# Substitutions in a minibinder against a transthyretin-like protein

The target was a transthyretin/hydroxyisourate hydrolase domain-containing protein from Agaricomycotina.

Target sequence: MSKSPITCHVLDSSIGRPASGVAIRLQQLEVSTATDGLEIFHPLATGYTNSDGRCLDLLPSVGSEEEKTEKTALQAGQTYKIIFKTKEYFEQNNRTSFYPWVEVSQTYL

Starting binder: SSVRVAVEYEGRRLALTARPGAREPASIILRDDPARRLRLRLEPRPGHARVAISYAGRPILVIDIPVDEAALERRARQ

Structure prediction before any mutation:
Amino acid sequence: MSKSPITCHVLDSSIGRPASGVAIRLQQLEVSTATDGLEIFHPLATGYTNSDGRCLDLLPSVGSEEEKTEKTALQAGQTYKIIFKTKEYFEQNNRTSFYPWVEVSQTYL
Amino acid sequence: SSVRVAVEYEGRRLALTARPGAREPASIILRDDPARRLRLRLEPRPGHARVAISYAGRPILVIDIPVDEAALERRARQ
Repeated sequence: MSKSPITCHVLDSSIGRPASGVAIRLQQLEVSTATDGLEIFHPLATGYTNSDGRCLDLLPSVGSEEEKTEKTALQAGQTYKIIFKTKEYFEQNNRTSFYPWVEVSQTYL
Repeated sequence: SSVRVAVEYEGRRLALTARPGAREPASIILRDDPARRLRLRLEPRPGHARVAISYAGRPILVIDIPVDEAALERRARQ
């Protein structure tokens, strides 16, 4: 099975179970070449965690034809943001709405 | 490189930055009331950082984001 070069696993440790159905957004930082250098996070992929709390197919495998066609390659030196919609997850399960969203940004070289 | 974890809590956005592969975890307390204390930890792991969140001293959420660094390194050399 070809695997995405970036995957995730989410555990709902409050109940000791995988967190299924968590919405995920992957974005790439683009620095505008316009006069002000505005930073924009370009959408790159979306997904949801499965019944095991994992998202294994967020991006095509490195070097695949799918990667070339979809313009979704992870690139060295670029900044990426992955967003987990955990507040929505907890709200869907009638749990407190003050649980945070988790946003992870990582530069990979 | 670094890992920045941002959270939104009670309308406020807070961020914690740590380097992937650092030996020591980074943590921040989002609410200091012990009965409602919200703590975020960013724990180093090979190839990524593990995010652990606890509420009132109990774990509530763990997120791992493994990256296949070997595949990316092979691509970079081509």

Every structure and outcome here was predicted by computation, and none was measured in the laboratory.

## A to V at position 6, P to D at 66

What these substitutions did to predicted binding was strengthen it, so this variant replaced the starting binder as our reference. Both positions kept their backbone hydrogen bonds, to target E103 and T7 respectively. Adding valine and removing proline may have favored the two pairing strands, though neither change was tried alone.

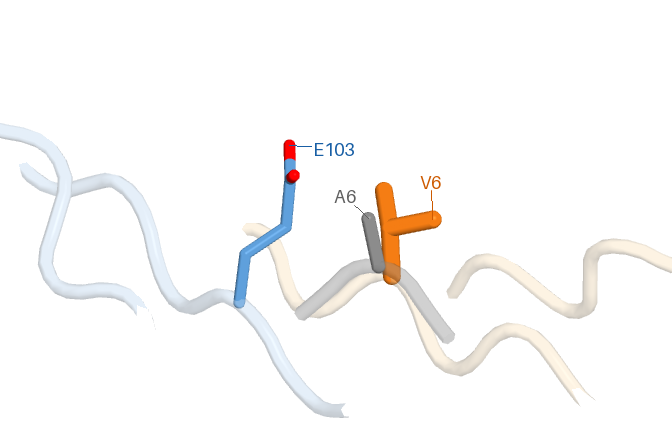
A to V at position 6 beside target E103, with the old side chain gray, the new orange and the target blue. In every panel, a dashed line is a polar contact in that particular model; the text follows the consensus of the predictions, so the two can differ.

## L to T at position 72, R to Y at 75

Here the computed result was a loss relative to the reference. Binder T72 still touched target L74, while Y75 traded a salt bridge with target E67 for a hydrogen bond. Binder I65 and V67 also left target I6, so the cost may have been spread out.

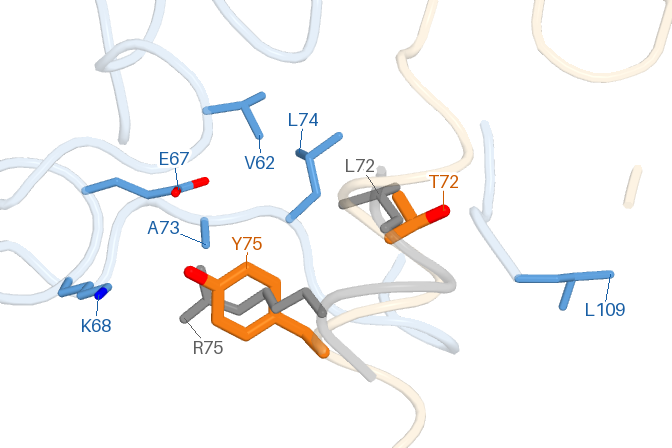
L to T at position 72 and R to Y at 75, near target E67, A73 and L74.

## S to T at position 1, E to Q at 8, D to I at 66

With these in place, predicted binding was weaker than for the reference. Binder residue 1 loosened against target T107, but the backbone bonds to target W101 and T7 survived. The contacts offered no clear explanation.

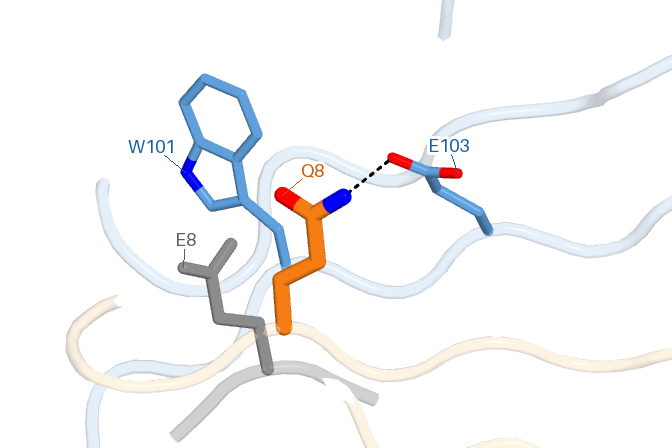
E to Q at position 8, near target W101 and E103.

## S to N at position 2, P to Q at 59, D to W at 68

When these were applied, binding was expected to weaken greatly. The pose shifted, binder W68 leaned against target K3 and V62, and Q59 lost its backbone pairing with target S14. The bulky tryptophan may have helped displace the binder.

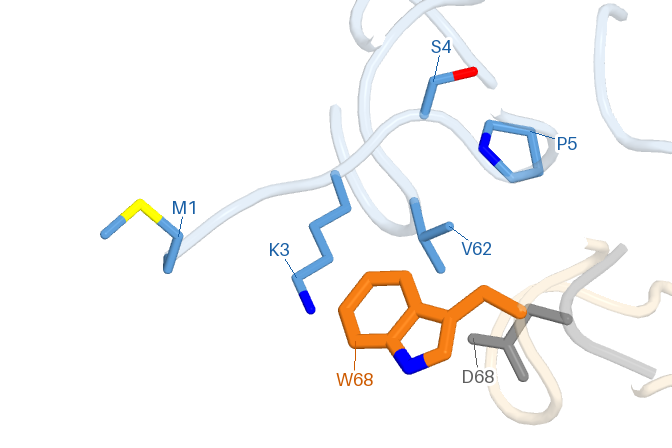
D to W at position 68, near target K3, P5 and V62.

## S to R at position 2, V to Q at 3, Y to L at 9

Given these substitutions, the model expected diminished binding. Binder Q3 gained a hydrogen bond to target Q106, but L9 only grazed target F98, where tyrosine had rested, and the backbone bond to target W101 disappeared. Losing the aromatic pairing plausibly contributed.

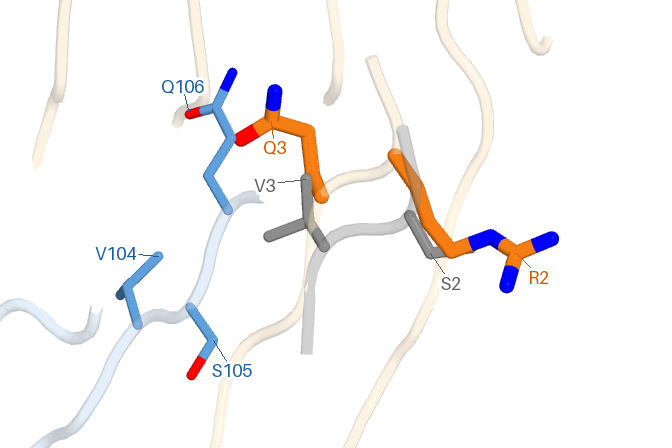
S to R at position 2 and V to Q at 3, near target S105 and Q106.

## S to G at position 2, L to E at 61, L to M at 72

Carrying these, the binder was essentially unchanged in predicted binding, and the reference stayed. Binder E61 gave up target F90 but hydrogen-bonded to target Y99, while M72 reached target Y108 as well as L74. Gains and losses may have balanced.

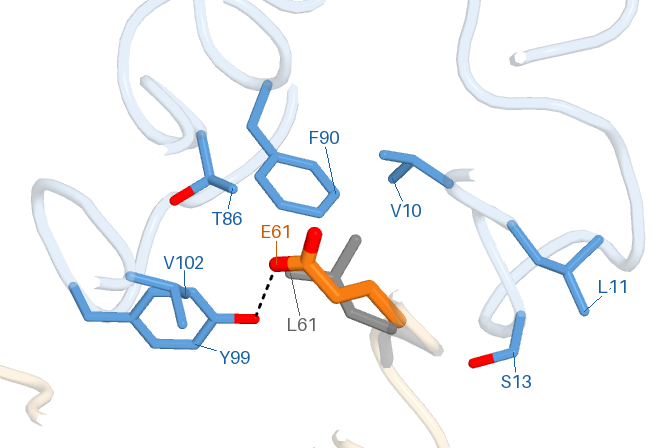
L to E at position 61, near target T86, F90 and Y99.

## E to K at position 8, D to L at 64, D to L at 68

What this set did to modelled binding was leave it about as it was. Binder K8 formed a salt bridge with target E103, and the leucines lay against target H9 and P5, while binder R75 lost its bridge to target E67. The variant was not carried forward.

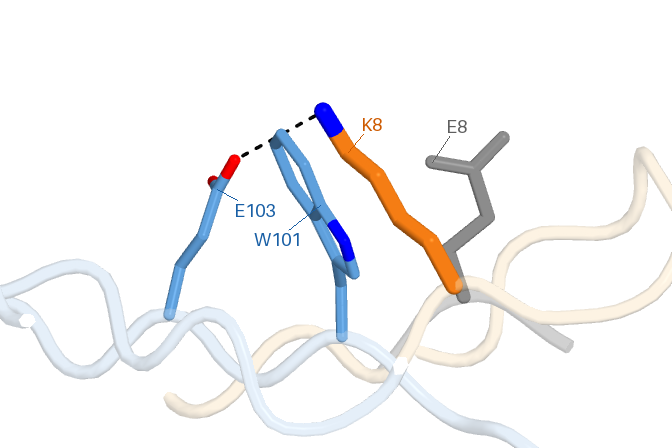
E to K at position 8, near target W101 and E103.

## V to P at position 6, E to H at 8, D to Y at 68

For this variant, the predicted result was a loss against the reference. Proline has no backbone NH to donate, and binder P6 lost its pairing with target E103. Binder H8 likewise let go of target W101. New contacts from Y68 to target P5 and V62 apparently could not compensate.

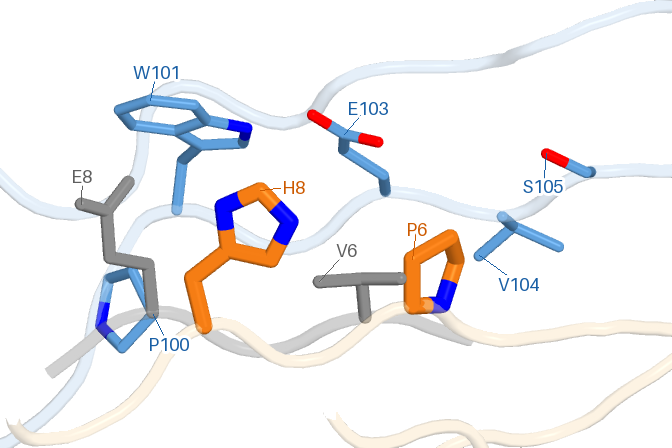
V to P at position 6 and E to H at 8, near target W101 and E103.

## V to M at position 3, Y to E at 9, E to L at 10

With these substitutions, computed binding fell below the reference. Binder M3 extended to target V104, but positions 9 and 10 both stopped packing against target F98. A charged glutamate was probably a poor substitute for tyrosine beside that ring.

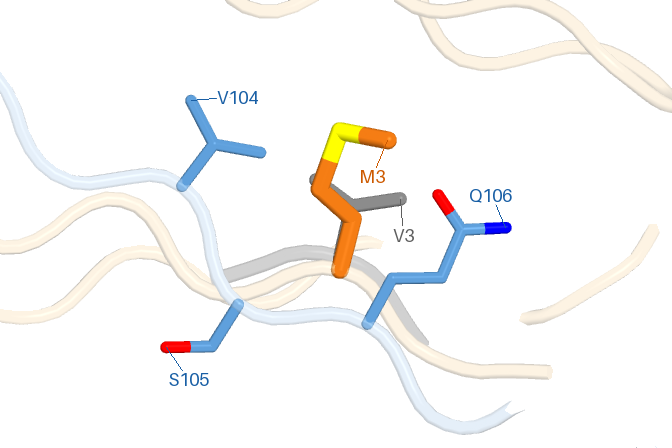
V to M at position 3, near target V104 and Q106.

## V to Y at position 5, V to E at 62, D to F at 68

Once these were applied, binding was predicted to weaken sharply. The binder's first strand slipped by two residues: R4 paired with target T107 instead of S105, and V6 with target S105 instead of E103. Binder Y5 met target Q106, perhaps being too large for valine's place against target V104. Binder E62 and F68 kept their backbone bonds.

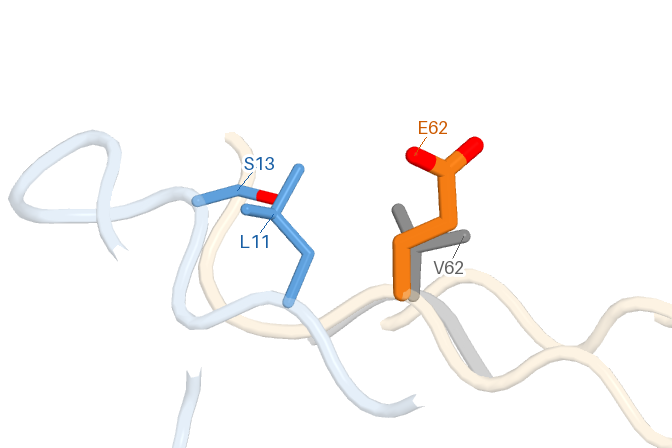
V to E at binder position 62, near target L11 and S13.

## V to Y at position 6, Y to M at 9, A to Y at 49

Given this trio, the model expected greatly diminished binding. The binder took a different pose, in which positions 6 and 9 no longer held target E103 and F98. Position 49 had no stable contact before or after, and no single substitution could be blamed.

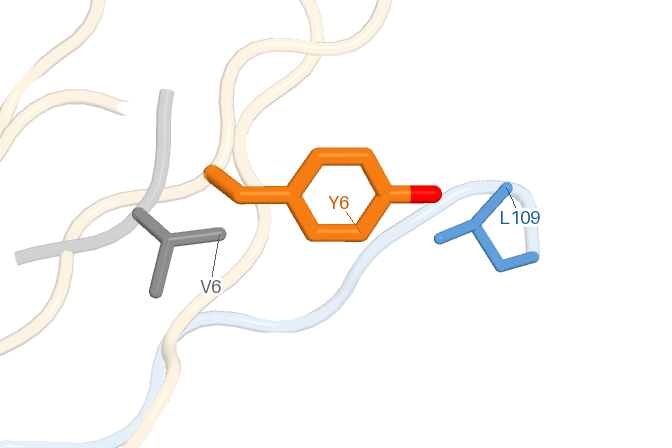
V to Y at position 6, with the old binder laid onto the new pose and target L109 drawn.

## P to G at position 59, A to S at 71, L to I at 72

Carrying these, the binder improved in predicted binding and became the new reference. Where leucine had touched only target L74, binder I72 also reached Q75, A76 and Y108, and neighboring E73 gained a backbone bond to target L74. Binder G59 stayed paired with target S14, and S71 stayed against target V62. A better-seated tail may have outweighed the lost contacts with target I6 and E67.

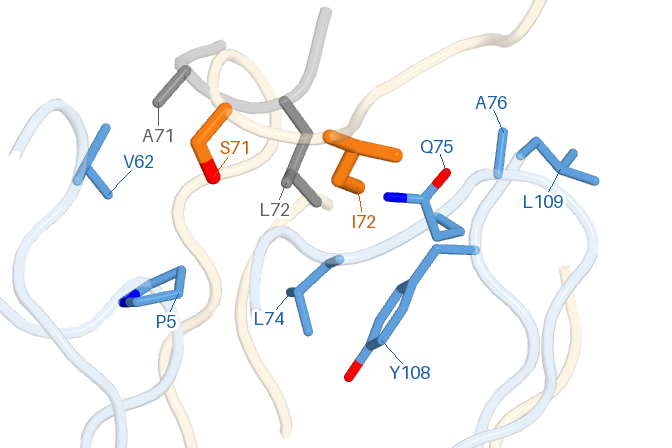
A to S at position 71 and L to I at 72, near target V62, L74, A76 and Y108.

## Y to R at position 9, I to A at 60, L to M at 61

What these did to predicted binding was weaken it relative to the new reference. Binder A60 lost isoleucine's contacts with target F90 and F98, possibly leaving those rings less covered. Binder R9 still engaged target F98, and M61 added target V10 and Y89, apparently without making up the difference.

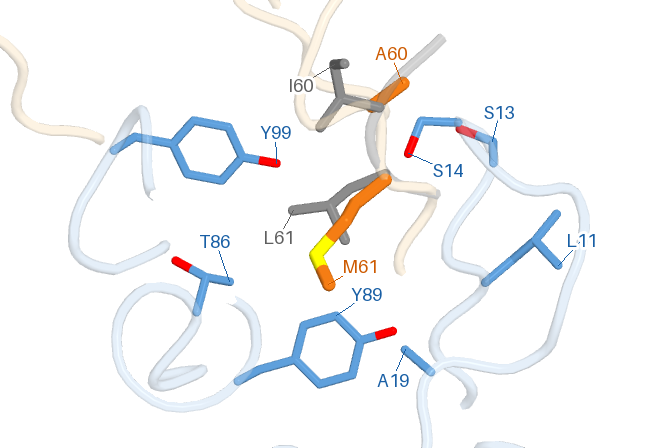
I to A at position 60 and L to M at 61, near target S13, S14, T86 and Y89.

## S to P at position 2, E to R at 8, V to I at 67

The computed result for this variant was parity with the reference, which was kept. Binder I67 added contact with target I6, and R8 formed a salt bridge with target E103. As with lysine earlier, that bridge came with no net gain.

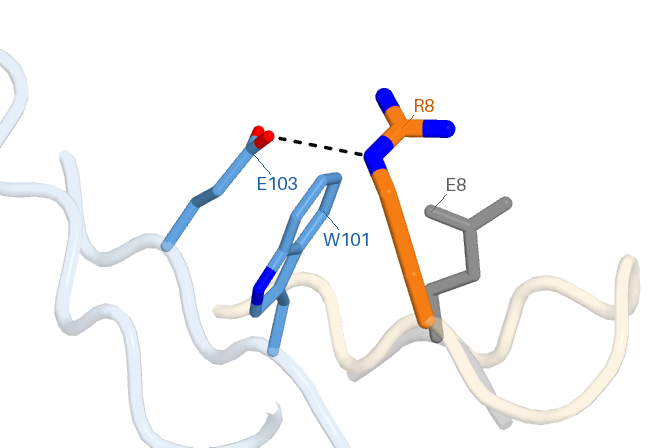
E to R at position 8, near target W101 and E103.

## D to H at position 68, R to L at 74

With this pair in place, predicted binding was far weaker than for the reference. Binder H68 held on to target P5 and added a hydrogen bond to target T7. Binder L74, however, lost arginine's contact with target A76 and its bond to the backbone of target L109, which may have anchored the tail.

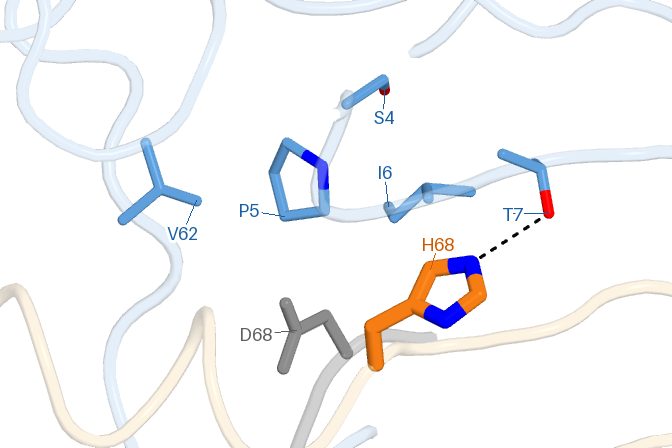
D to H at position 68, near target P5 and T7.

## R to Y at position 4, I to T at 60, D to R at 64

When these were applied, binding was expected to weaken. All three positions kept their backbone bonds, but binder T60 left target F90 and F98 for Y99, and binder Y9 and L38 also lost F98. This again suggested that position 60 needed hydrophobic bulk.

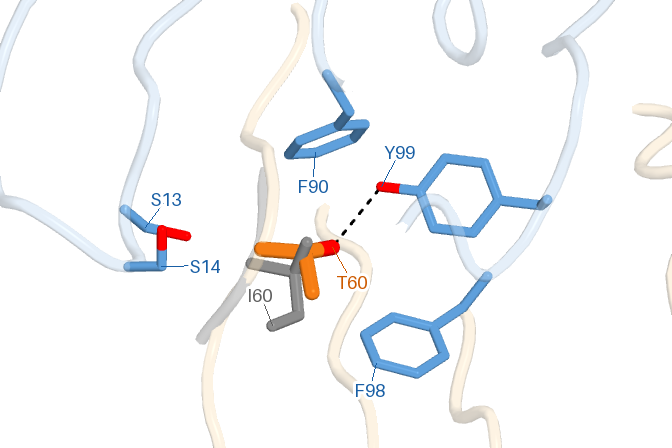
I to T at position 60, near target F90, F98 and Y99.

## E to P at position 8, S to A at 71

Given these two, the model expected roughly unaltered binding, and the reference stood. Binder P8 lost the backbone bond to target W101 but nestled against target P100 and W101, suggesting that this bond was dispensable. Binder A71 touched target V62 just as serine had.

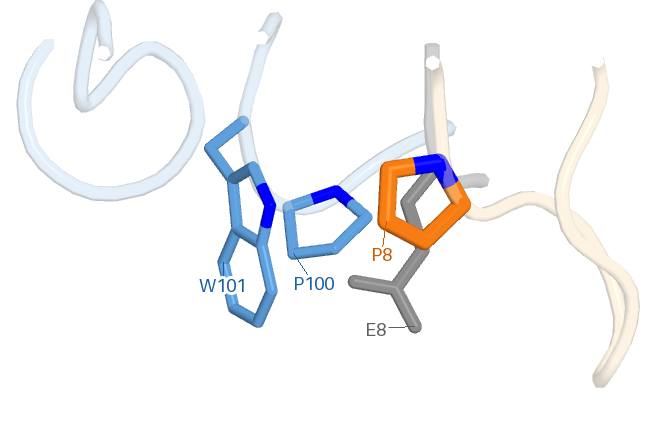
E to P at position 8, near target P100 and W101.

## The final design and what the predictions favored

The best design, predicted to bind far better than the start, carried A to V at position 6, P to G at 59, P to D at 66, A to S at 71 and L to I at 72.

Final sequence: SSVRVVVEYEGRRLALTARPGAREPASIILRDDPARRLRLRLEPRPGHARVAISYAGRGILVIDIDVDEASIERRARQ

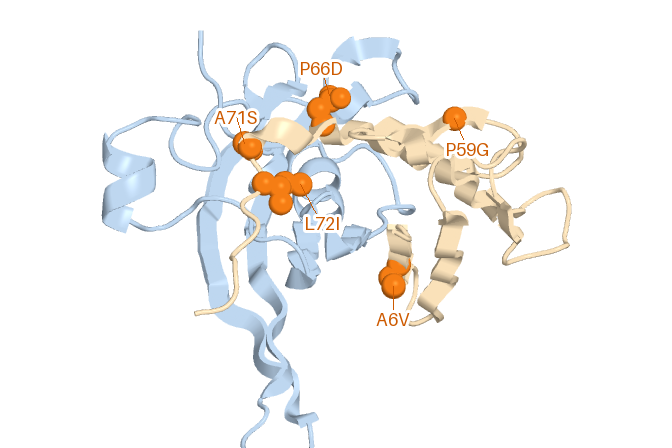
The final complex, with the target pale blue, the binder pale orange and side chains differing from the start as orange spheres.

The predictions favored two binder strands paired with the target's backbone, through positions 4 and 6 on one side and 59 to 66 on the other. Aliphatic side chains at binder 5, 63 and 65 met target V10, I82, F84, V102 and V104. An aromatic ring at binder 9 and isoleucine at 60 covered the patch around target F98. In the binder's tail, hydrophobic I72 and hydrogen-bonding E73 and R74 engaged target residues 73 to 76, Y108 and L109. Binder position 8 tolerated either charge, and even proline.

Because substitutions came in groups, the warnings remained inferences. The predictions argued against tyrosine at binder 5 or 6, proline at 6, losing the ring at 9, small or polar residues at 60, aromatic residues at 68, and giving up arginine at 74.